Q: What is the target, and where is its site?

A: It is a nuclear transport factor 2 family protein from Nocardiaceae. The site spans a helical stretch, neighboring strands and loops. All structures and binding effects here are computed, not measured.

Q: The target sequence is: MTTPRELADRYVERVNAGDLEGIVALFAVDAELLNPFGHFVGSDQVRGFYEKTILTVVPRVTAAGWVEQDNRIAFELEARVDGYQAVQYAMDHLTMSADREHIGRMALYYRQLSQ

The starting nanobody, numbered sequentially like the target, is: EVQLVESGGGLVQPGGSLRLSCAASGRTISDYVMAWFRQAPGQEREFVAGINGDGSYTLYADSVRGRFTNSRDNSKNTLYLQMNSLRAEDTAVYYCAADKIFYAGYGQLYMDDGYWGQGTLVTVSS

Co-folded model of the target and the binder:
């Protein structure tokens, strides 16, 4: 039985490692990923999201502000990308799948700072 | 099939303003994510601004944030880019794009498969 925090820690680690298959393996087969520009359902669409966003820019991500309850955890992310001037900010809300071993739902909320 | 036609490009002095339009036809685009990209001579096409289906969220490239405003009017099936405080480095062909899903992250938008306009030229020169 994996905790939401342990799953989130693995997620952040694998994002920083650029480990596409390792990231996808954290998601349930029928998992959902949501952000303001898309709703990705199932392993193929989740893989596509991370392939386009992670392997193209290879971000350096740090996480903080953890709020965990039951089968869910929310956390703040800061991402730094080589060649990009601004730090990118997000809040992620991770819900475990029913088997409590995988990510069942990941919701991404982006914040842009004025410059 | 969706067809996208950009307009509003032209020659403008540094510090000036232009408003680009992208008219969509063939389908109602209210559930499409839409974006502007640009390509200067000898450069790769780069993301400028993106907007979700109902217009409630916009994402801007760092280079244009605070100067450009992306908006849409779904009743007219049209996307707009208001460009203020224009600089020489804004000179490019500007392209409109639409897709059901964009891959957004880390200040960038990526398309997998979607519709592109043919572009409108913006020249910023004294």
């Amino acid at each position: 039985m994996t905790t939401p925090r342990e799953l989130a820690d693995r997620y952040v680690e694998r994002v920083n490692a650029g480990d596409l298959e390792g990231i996808v393996a954290l998601f349930a087969v029928d998992a959902e990923l949501l952000n303001p520009f898309g709703h990705f359902v199932g392993s193929d669409q989740v893989r596509g999201f991370y392939e386009k966003t992670i392997l193209t820019v290879v971000p350096r991500v740090t996480a903080a502000g953890w709020v965990e309850q039951d089968n869910r955890i929310a956390f703040e992310l800061e991402a730094r990308v080589d060649g990009y001037q601004a730090v990118q900010y997000a809040m992620d809300h991770l819900t475990m799948s029913a088997d409590r071993e995988h990510i069942g739902r990941m919701a991404l909320y982006y914040r842009q700072l004025s410059q | 099939e969706v067809q996208l036609v950009e307009s509003g490009g032209g020659l403008v002095q540094p510090g000036g303003s232009l408003r680009l339009s992208c008219a969509a036809s063939g389908r109602t685009i209210s559930d499409y994510v839409m974006a502007w990209f640009r390509q200067a001579p000898g450069q790769e096409r780069e993301f400028v601004a993106g907007i979700n289906g109902d217009g409630s969220y916009t994402l801007y490239a760092d280079s244009v944030r605070g100067r450009f405003t992306n908006s849409r009017d779904n009743s007219k099936n049209t996307l707009y880019l208001q460009m203020n405080s224009l600089r020489a480095e804004d000179t490019a062909v500007y392209y409109c794009a639409a897709d059901k899903i964009f891959y957004a992250g880390y200040g960038q938008l990526y398309m997998d498969d979607g519709y592109w306009g043919q572009g409108t030229l913006v020249t910023v020169s004294s």

Substitutions are in the nanobody, and the parent is the best design so far. How does a mutant with tryptophan in place of Tyr103 and glutamine in place of Tyr110 stack up against the parent?

A: Behind it in predicted binding. These CDR3 tyrosines cover the target's helix: Tyr103 contacts Gly48, Phe49, Lys52 and nearby Phe40, while Tyr110 contacts Lys52, Thr53 and Thr56. The mutant has no reliable pose, so its contacts are unknown.

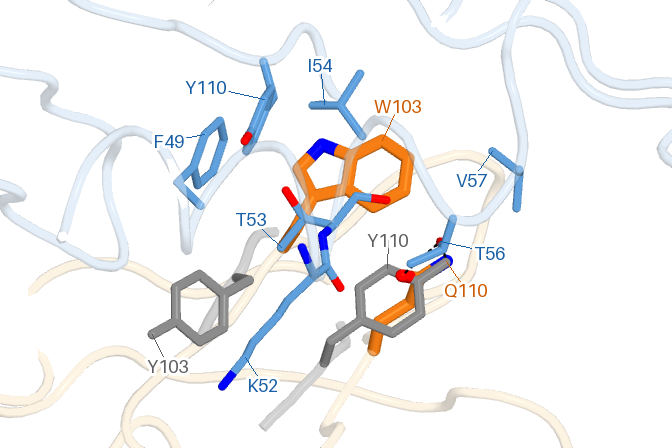
Tryptophan at 103 and glutamine at 110 near target Phe49, Lys52 and Thr56, with old side chains gray, new ones orange and target residues blue. Dashes in these pictures mark polar contacts in a single prediction; the text goes by what most predictions agree on, which may be fewer bonds.

Q: What is the impact of lysine in place of Tyr57, threonine in place of Gly107 and phenylalanine in place of Tyr110?

A: Predicted binding strength falls sharply. In the parent, CDR2's Tyr57 rests on target Pro36, Phe37 and the target's own Tyr110, and Gly107's backbone hydrogen-bonds to target Gln88. The mutant's placement is uncertain, leaving the cause open.

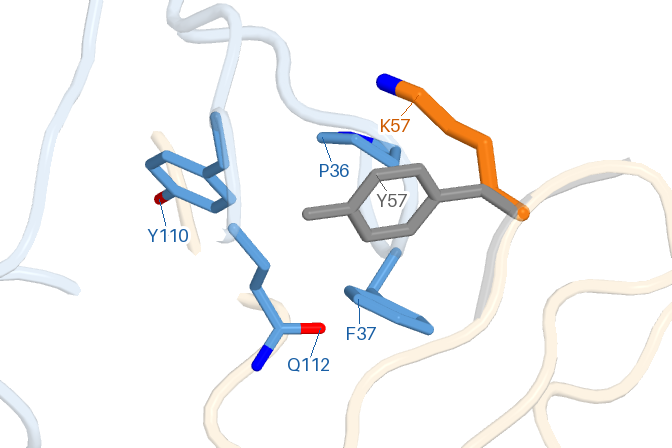
Lysine at 57, overlaid on the parent's pose, near target Pro36 and Phe37.

Q: Does asparagine in place of Val33, with leucine in place of Gly50 and proline in place of Ile51, outperform the parent?

A: No, it is predicted to underperform badly, with no dependable pose. CDR1's Val33 leans on target Phe37, which the other two only graze. Added bulk and a proline may distort the start of CDR2.

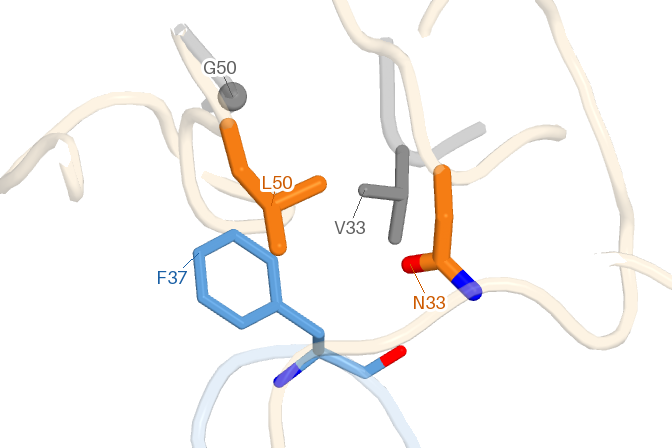
Asparagine at 33 and leucine at 50, overlaid on the parent's pose, near target Phe37.

Q: How does threonine in place of Val33, leucine in place of Tyr106 and lysine in place of Tyr110 compare?

A: It is predicted to trail the parent, and its pose is unresolved. Tyr106 fills a largely hydrophobic patch including target Ile54, Val57, Pro59, Ala79 and Val81. Losing two aromatic rings plausibly costs packing.

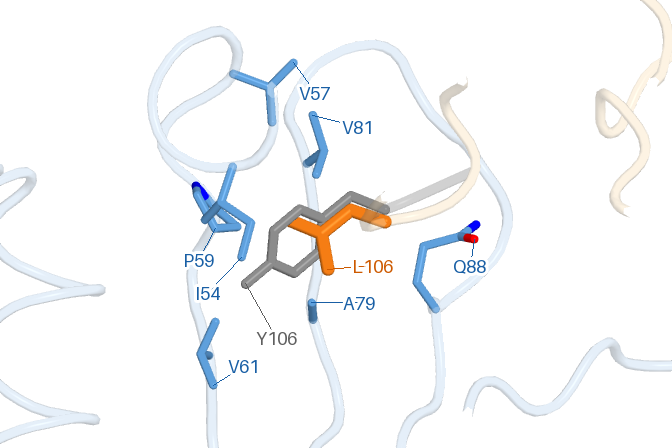
Leucine at 106 near target Val57, Pro59, Ala79 and Val81.

Q: What do glutamate in place of Tyr57 and asparagine in place of Ile101 do?

A: Predicted binding strength increases, so this becomes the parent. Ile101 contacts target Phe40; asparagine keeps that, reaches Gly38 and hydrogen-bonds to His39's backbone. Glu57 retains the Pro36 contact. The new bond may outweigh lost packing and a lost salt bridge from binder Asp112 to target Lys52, though neither substitution is tested alone.

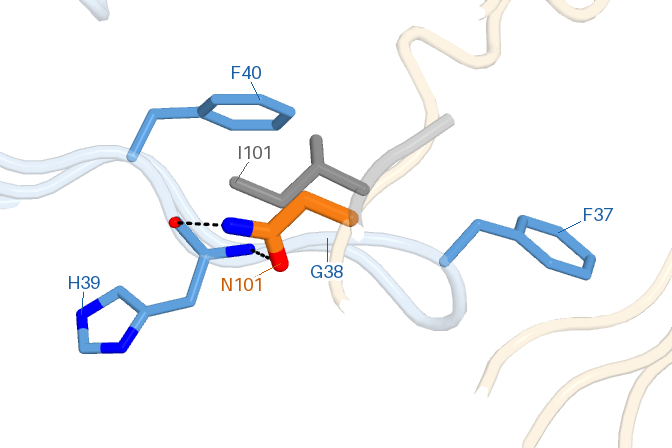
Asparagine at 101 beside target Gly38, His39 and Phe40.

Q: Does serine in place of Val33, with methionine in place of Leu59 and glutamate in place of Gln108, beat the parent?

A: Yes, it is predicted to, and all three carry forward. Ser33 only brushes target Pro36 and Phe37. Position 59 keeps Phe37 and trades Gln112 for target Tyr110, perhaps because flexible methionine fits between the rings. Glu108 preserves a hydrogen bond to target Tyr84, with less packing.

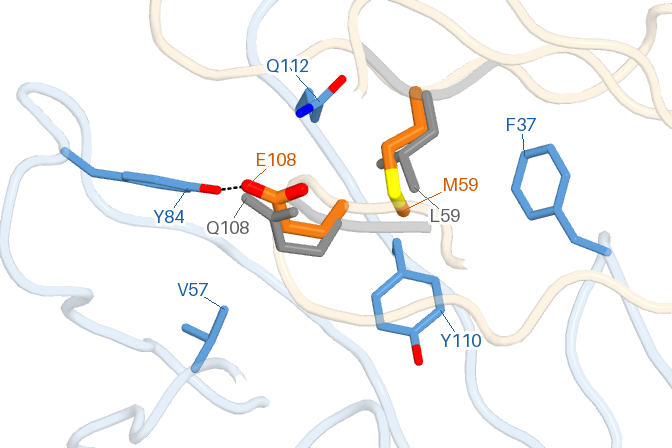
Methionine at 59 and glutamate at 108 near target Phe37, Tyr84 and Tyr110.

Q: Where does leucine in place of Met59, tyrosine in place of Phe102 and valine in place of Glu108 stand?

A: Far behind in predicted binding. Position 102 keeps its backbone hydrogen bond to target Phe37. But Leu59 loses target Tyr110, and Val108, now against target Val57, cannot hydrogen-bond to Tyr84. Either loss may contribute.

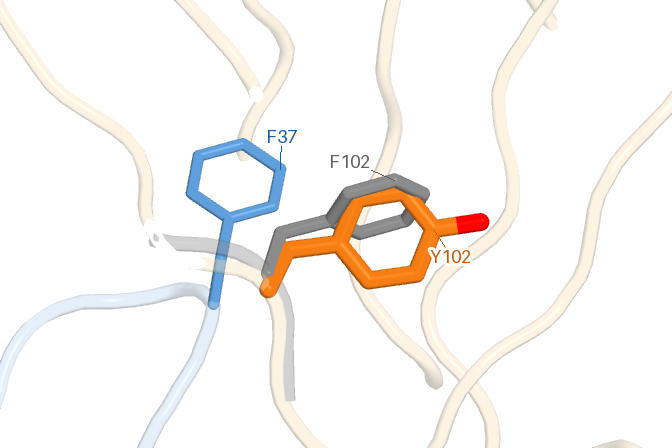
Tyrosine at 102 beside target Phe37.

Q: What is the effect of isoleucine in place of Gly105 and valine in place of Tyr110?

A: Predicted binding strength decreases. Ile105 settles against target Thr53, which glycine only skims, but Val110 makes no lasting contact. Valine seems too short to cover the helix as tyrosine does.

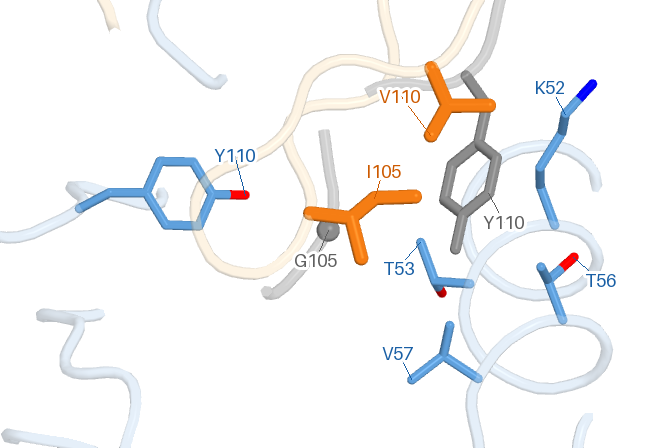
Valine at 110 and isoleucine at 105 near target Lys52, Thr53 and Thr56.

Q: Does glutamate in place of Ile51, with leucine in place of Phe102, outperform the parent?

A: No, they are predicted to perform alike, and the parent stays. Position 51 still hardly meets target Phe37. Leu102 keeps the backbone bond to Phe37, suggesting that it needs no aromatic ring.

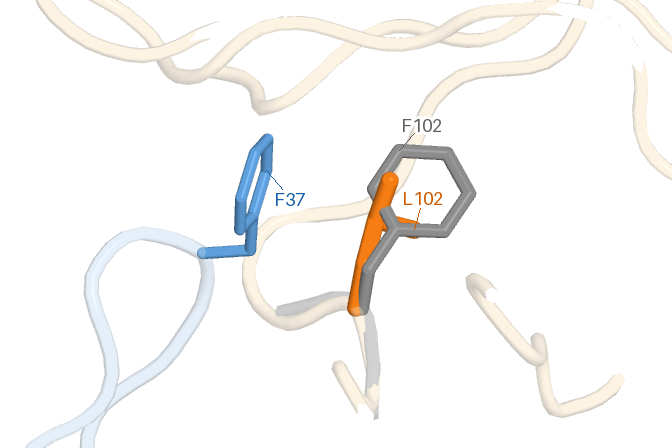
Leucine at 102 beside target Phe37.

Q: How does proline in place of Ser33, serine in place of Gly107 and leucine in place of Tyr110 stack up?

A: Far behind in predicted binding, without a trustworthy pose. Ser33 and Gly107 touch the target only lightly, whereas Tyr110 lies along its helix. Losing that ring may hurt, as may proline's backbone constraint.

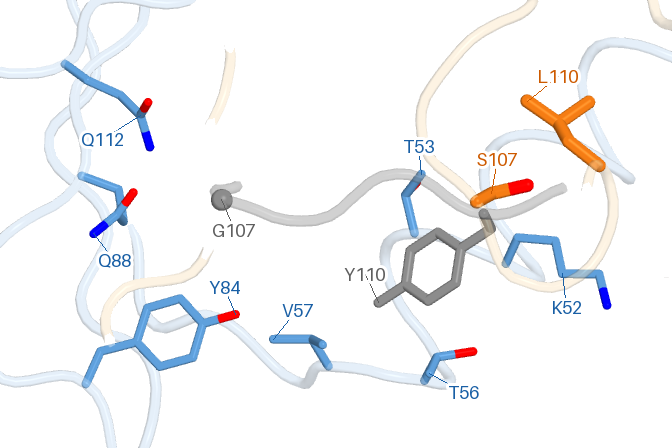
Leucine at 110 and serine at 107, overlaid on the parent's pose, near target Lys52, Thr56 and Tyr84.

Q: What is the impact of aspartate in place of Ser33, threonine in place of Glu57 and tyrosine in place of Gly107?

A: Predicted binding strength drops steeply. In the parent, Glu57 contacts target Pro36 and Phe37, Ser33 grazes them, and Gly107 skims Tyr84, Gln88 and Gln112. With no convincing mutant pose, no single substitution can be blamed.

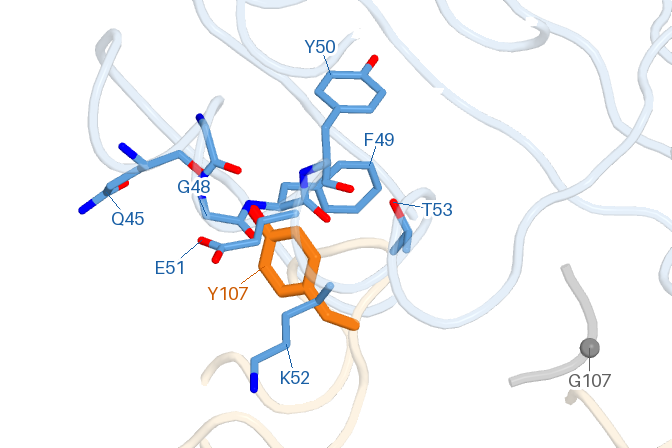
Tyrosine at 107, overlaid on the parent's pose, with target Gln45 and Arg47 through Thr53.

Q: Does glutamate in place of Tyr103, with leucine in place of Glu108, outperform the parent?

A: No, it is predicted to do much worse, and its placement is unclear. Glutamate probably suits target Phe40 and Phe49 poorly, and leucine cannot supply Glu108's hydrogen bond to Tyr84.

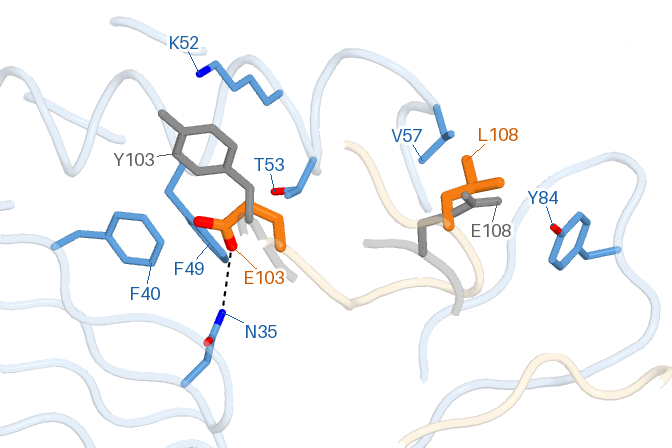
Glutamate at 103 and leucine at 108 near target Phe40, Phe49 and Tyr84.

Q: How does aspartate in place of Gly50, with arginine in place of Tyr110, compare?

A: It falls far behind in predicted binding and lacks a credible pose. Aspartate may crowd a charge near target Phe37, while arginine would bring positive charge toward target Lys52.

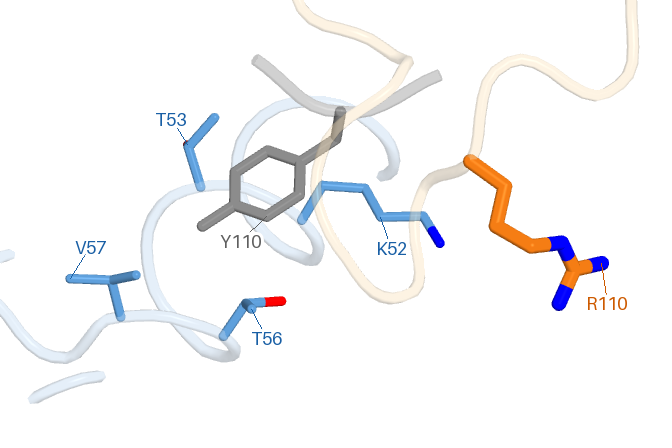
Arginine at 110, overlaid on the parent's pose, near target Lys52, Thr53 and Thr56.

Q: What do threonine in place of Phe102 and phenylalanine in place of Tyr106 do?

A: Predicted binding strength decreases greatly. Thr102 keeps the backbone bond to target Phe37. Phe106 retains target Pro59 and Ala79, exchanging Val61 and Tyr110 for Val57 and Val81, while binder Asp62 loses its hold on target Tyr84 and Gln85. These shifts don't clearly explain so large a drop.

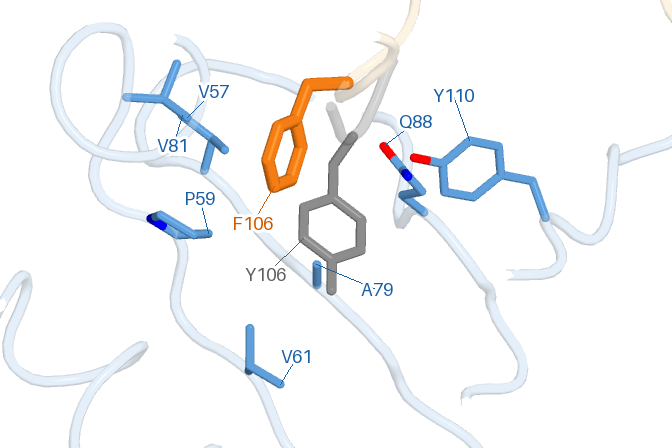
Phenylalanine at 106 among target Val57, Pro59, Ala79 and Val81.

Q: Does tyrosine in place of Gly107, with serine in place of Asp112, outperform the parent?

A: Yes, it is predicted to, and both carry forward. Where glycine makes glancing contact, Tyr107 nestles against target Val81, Tyr84, Ala86 and Gln88 and hydrogen-bonds to the backbones of Ala79 and Ala86. Neither residue at binder position 112 holds a steady contact. Tyrosine is the likelier contributor, although it also appears in an earlier, much poorer mutant, so its companions seem to matter.

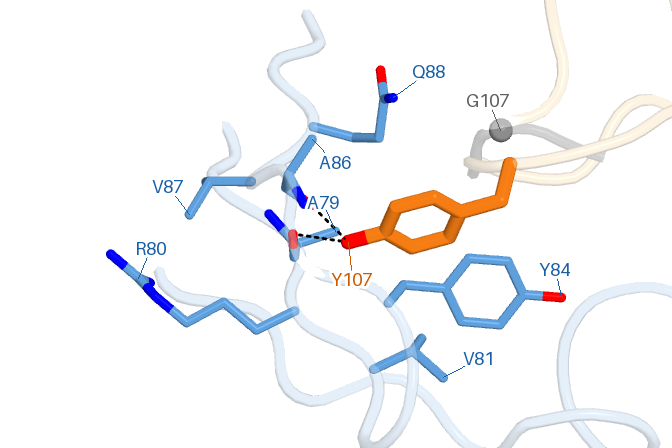
Tyrosine at 107 among target Ala79, Val81, Tyr84, Ala86 and Gln88.

Q: Which design is best overall?

A: That mutant, with a confident modelled interface and far better predicted binding than the start. It carries Ser33, Glu57, Met59, Asn101, Tyr107, Glu108 and Ser112: EVQLVESGGGLVQPGGSLRLSCAASGRTISDYSMAWFRQAPGQEREFVAGINGDGSETMYADSVRGRFTNSRDNSKNTLYLQMNSLRAEDTAVYYCAADKNFYAGYYELYMSDGYWGQGTLVTVSS

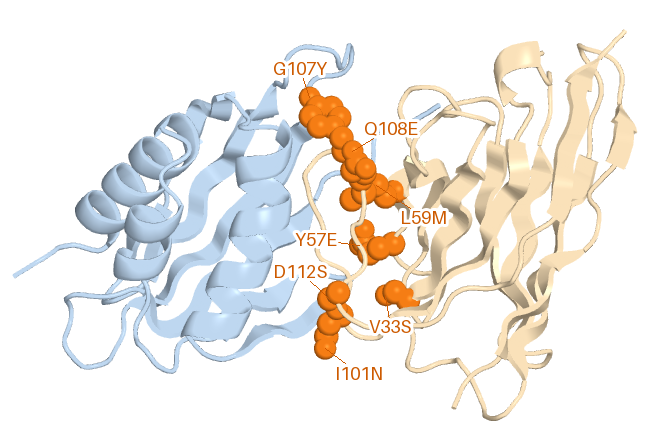
The final complex, with the target pale blue, the binder pale orange and side chains differing from the start as orange spheres.

Q: What does this target want from a binder?

A: The predictions favor CDR3 tyrosines: 103 and 110 on the target's helix, 106 against Pro59, Val61 and Ala79, and 107 beside Val81 and Tyr84. They favor enclosing target Phe37 with binder Asn52, Glu57, Met59, Ala104 and Leu109, plus a backbone bond from position 102, where phenylalanine or leucine serves. Polar side chains suit 101, facing target His39's backbone, and 108, facing Tyr84.

They disfavor replacing the tyrosines at 103, 106 or 110, putting hydrophobic residues at 108, enlarging Gly50, and introducing proline at 33 or 51. Every mutant combines substitutions, so these preferences remain inferences.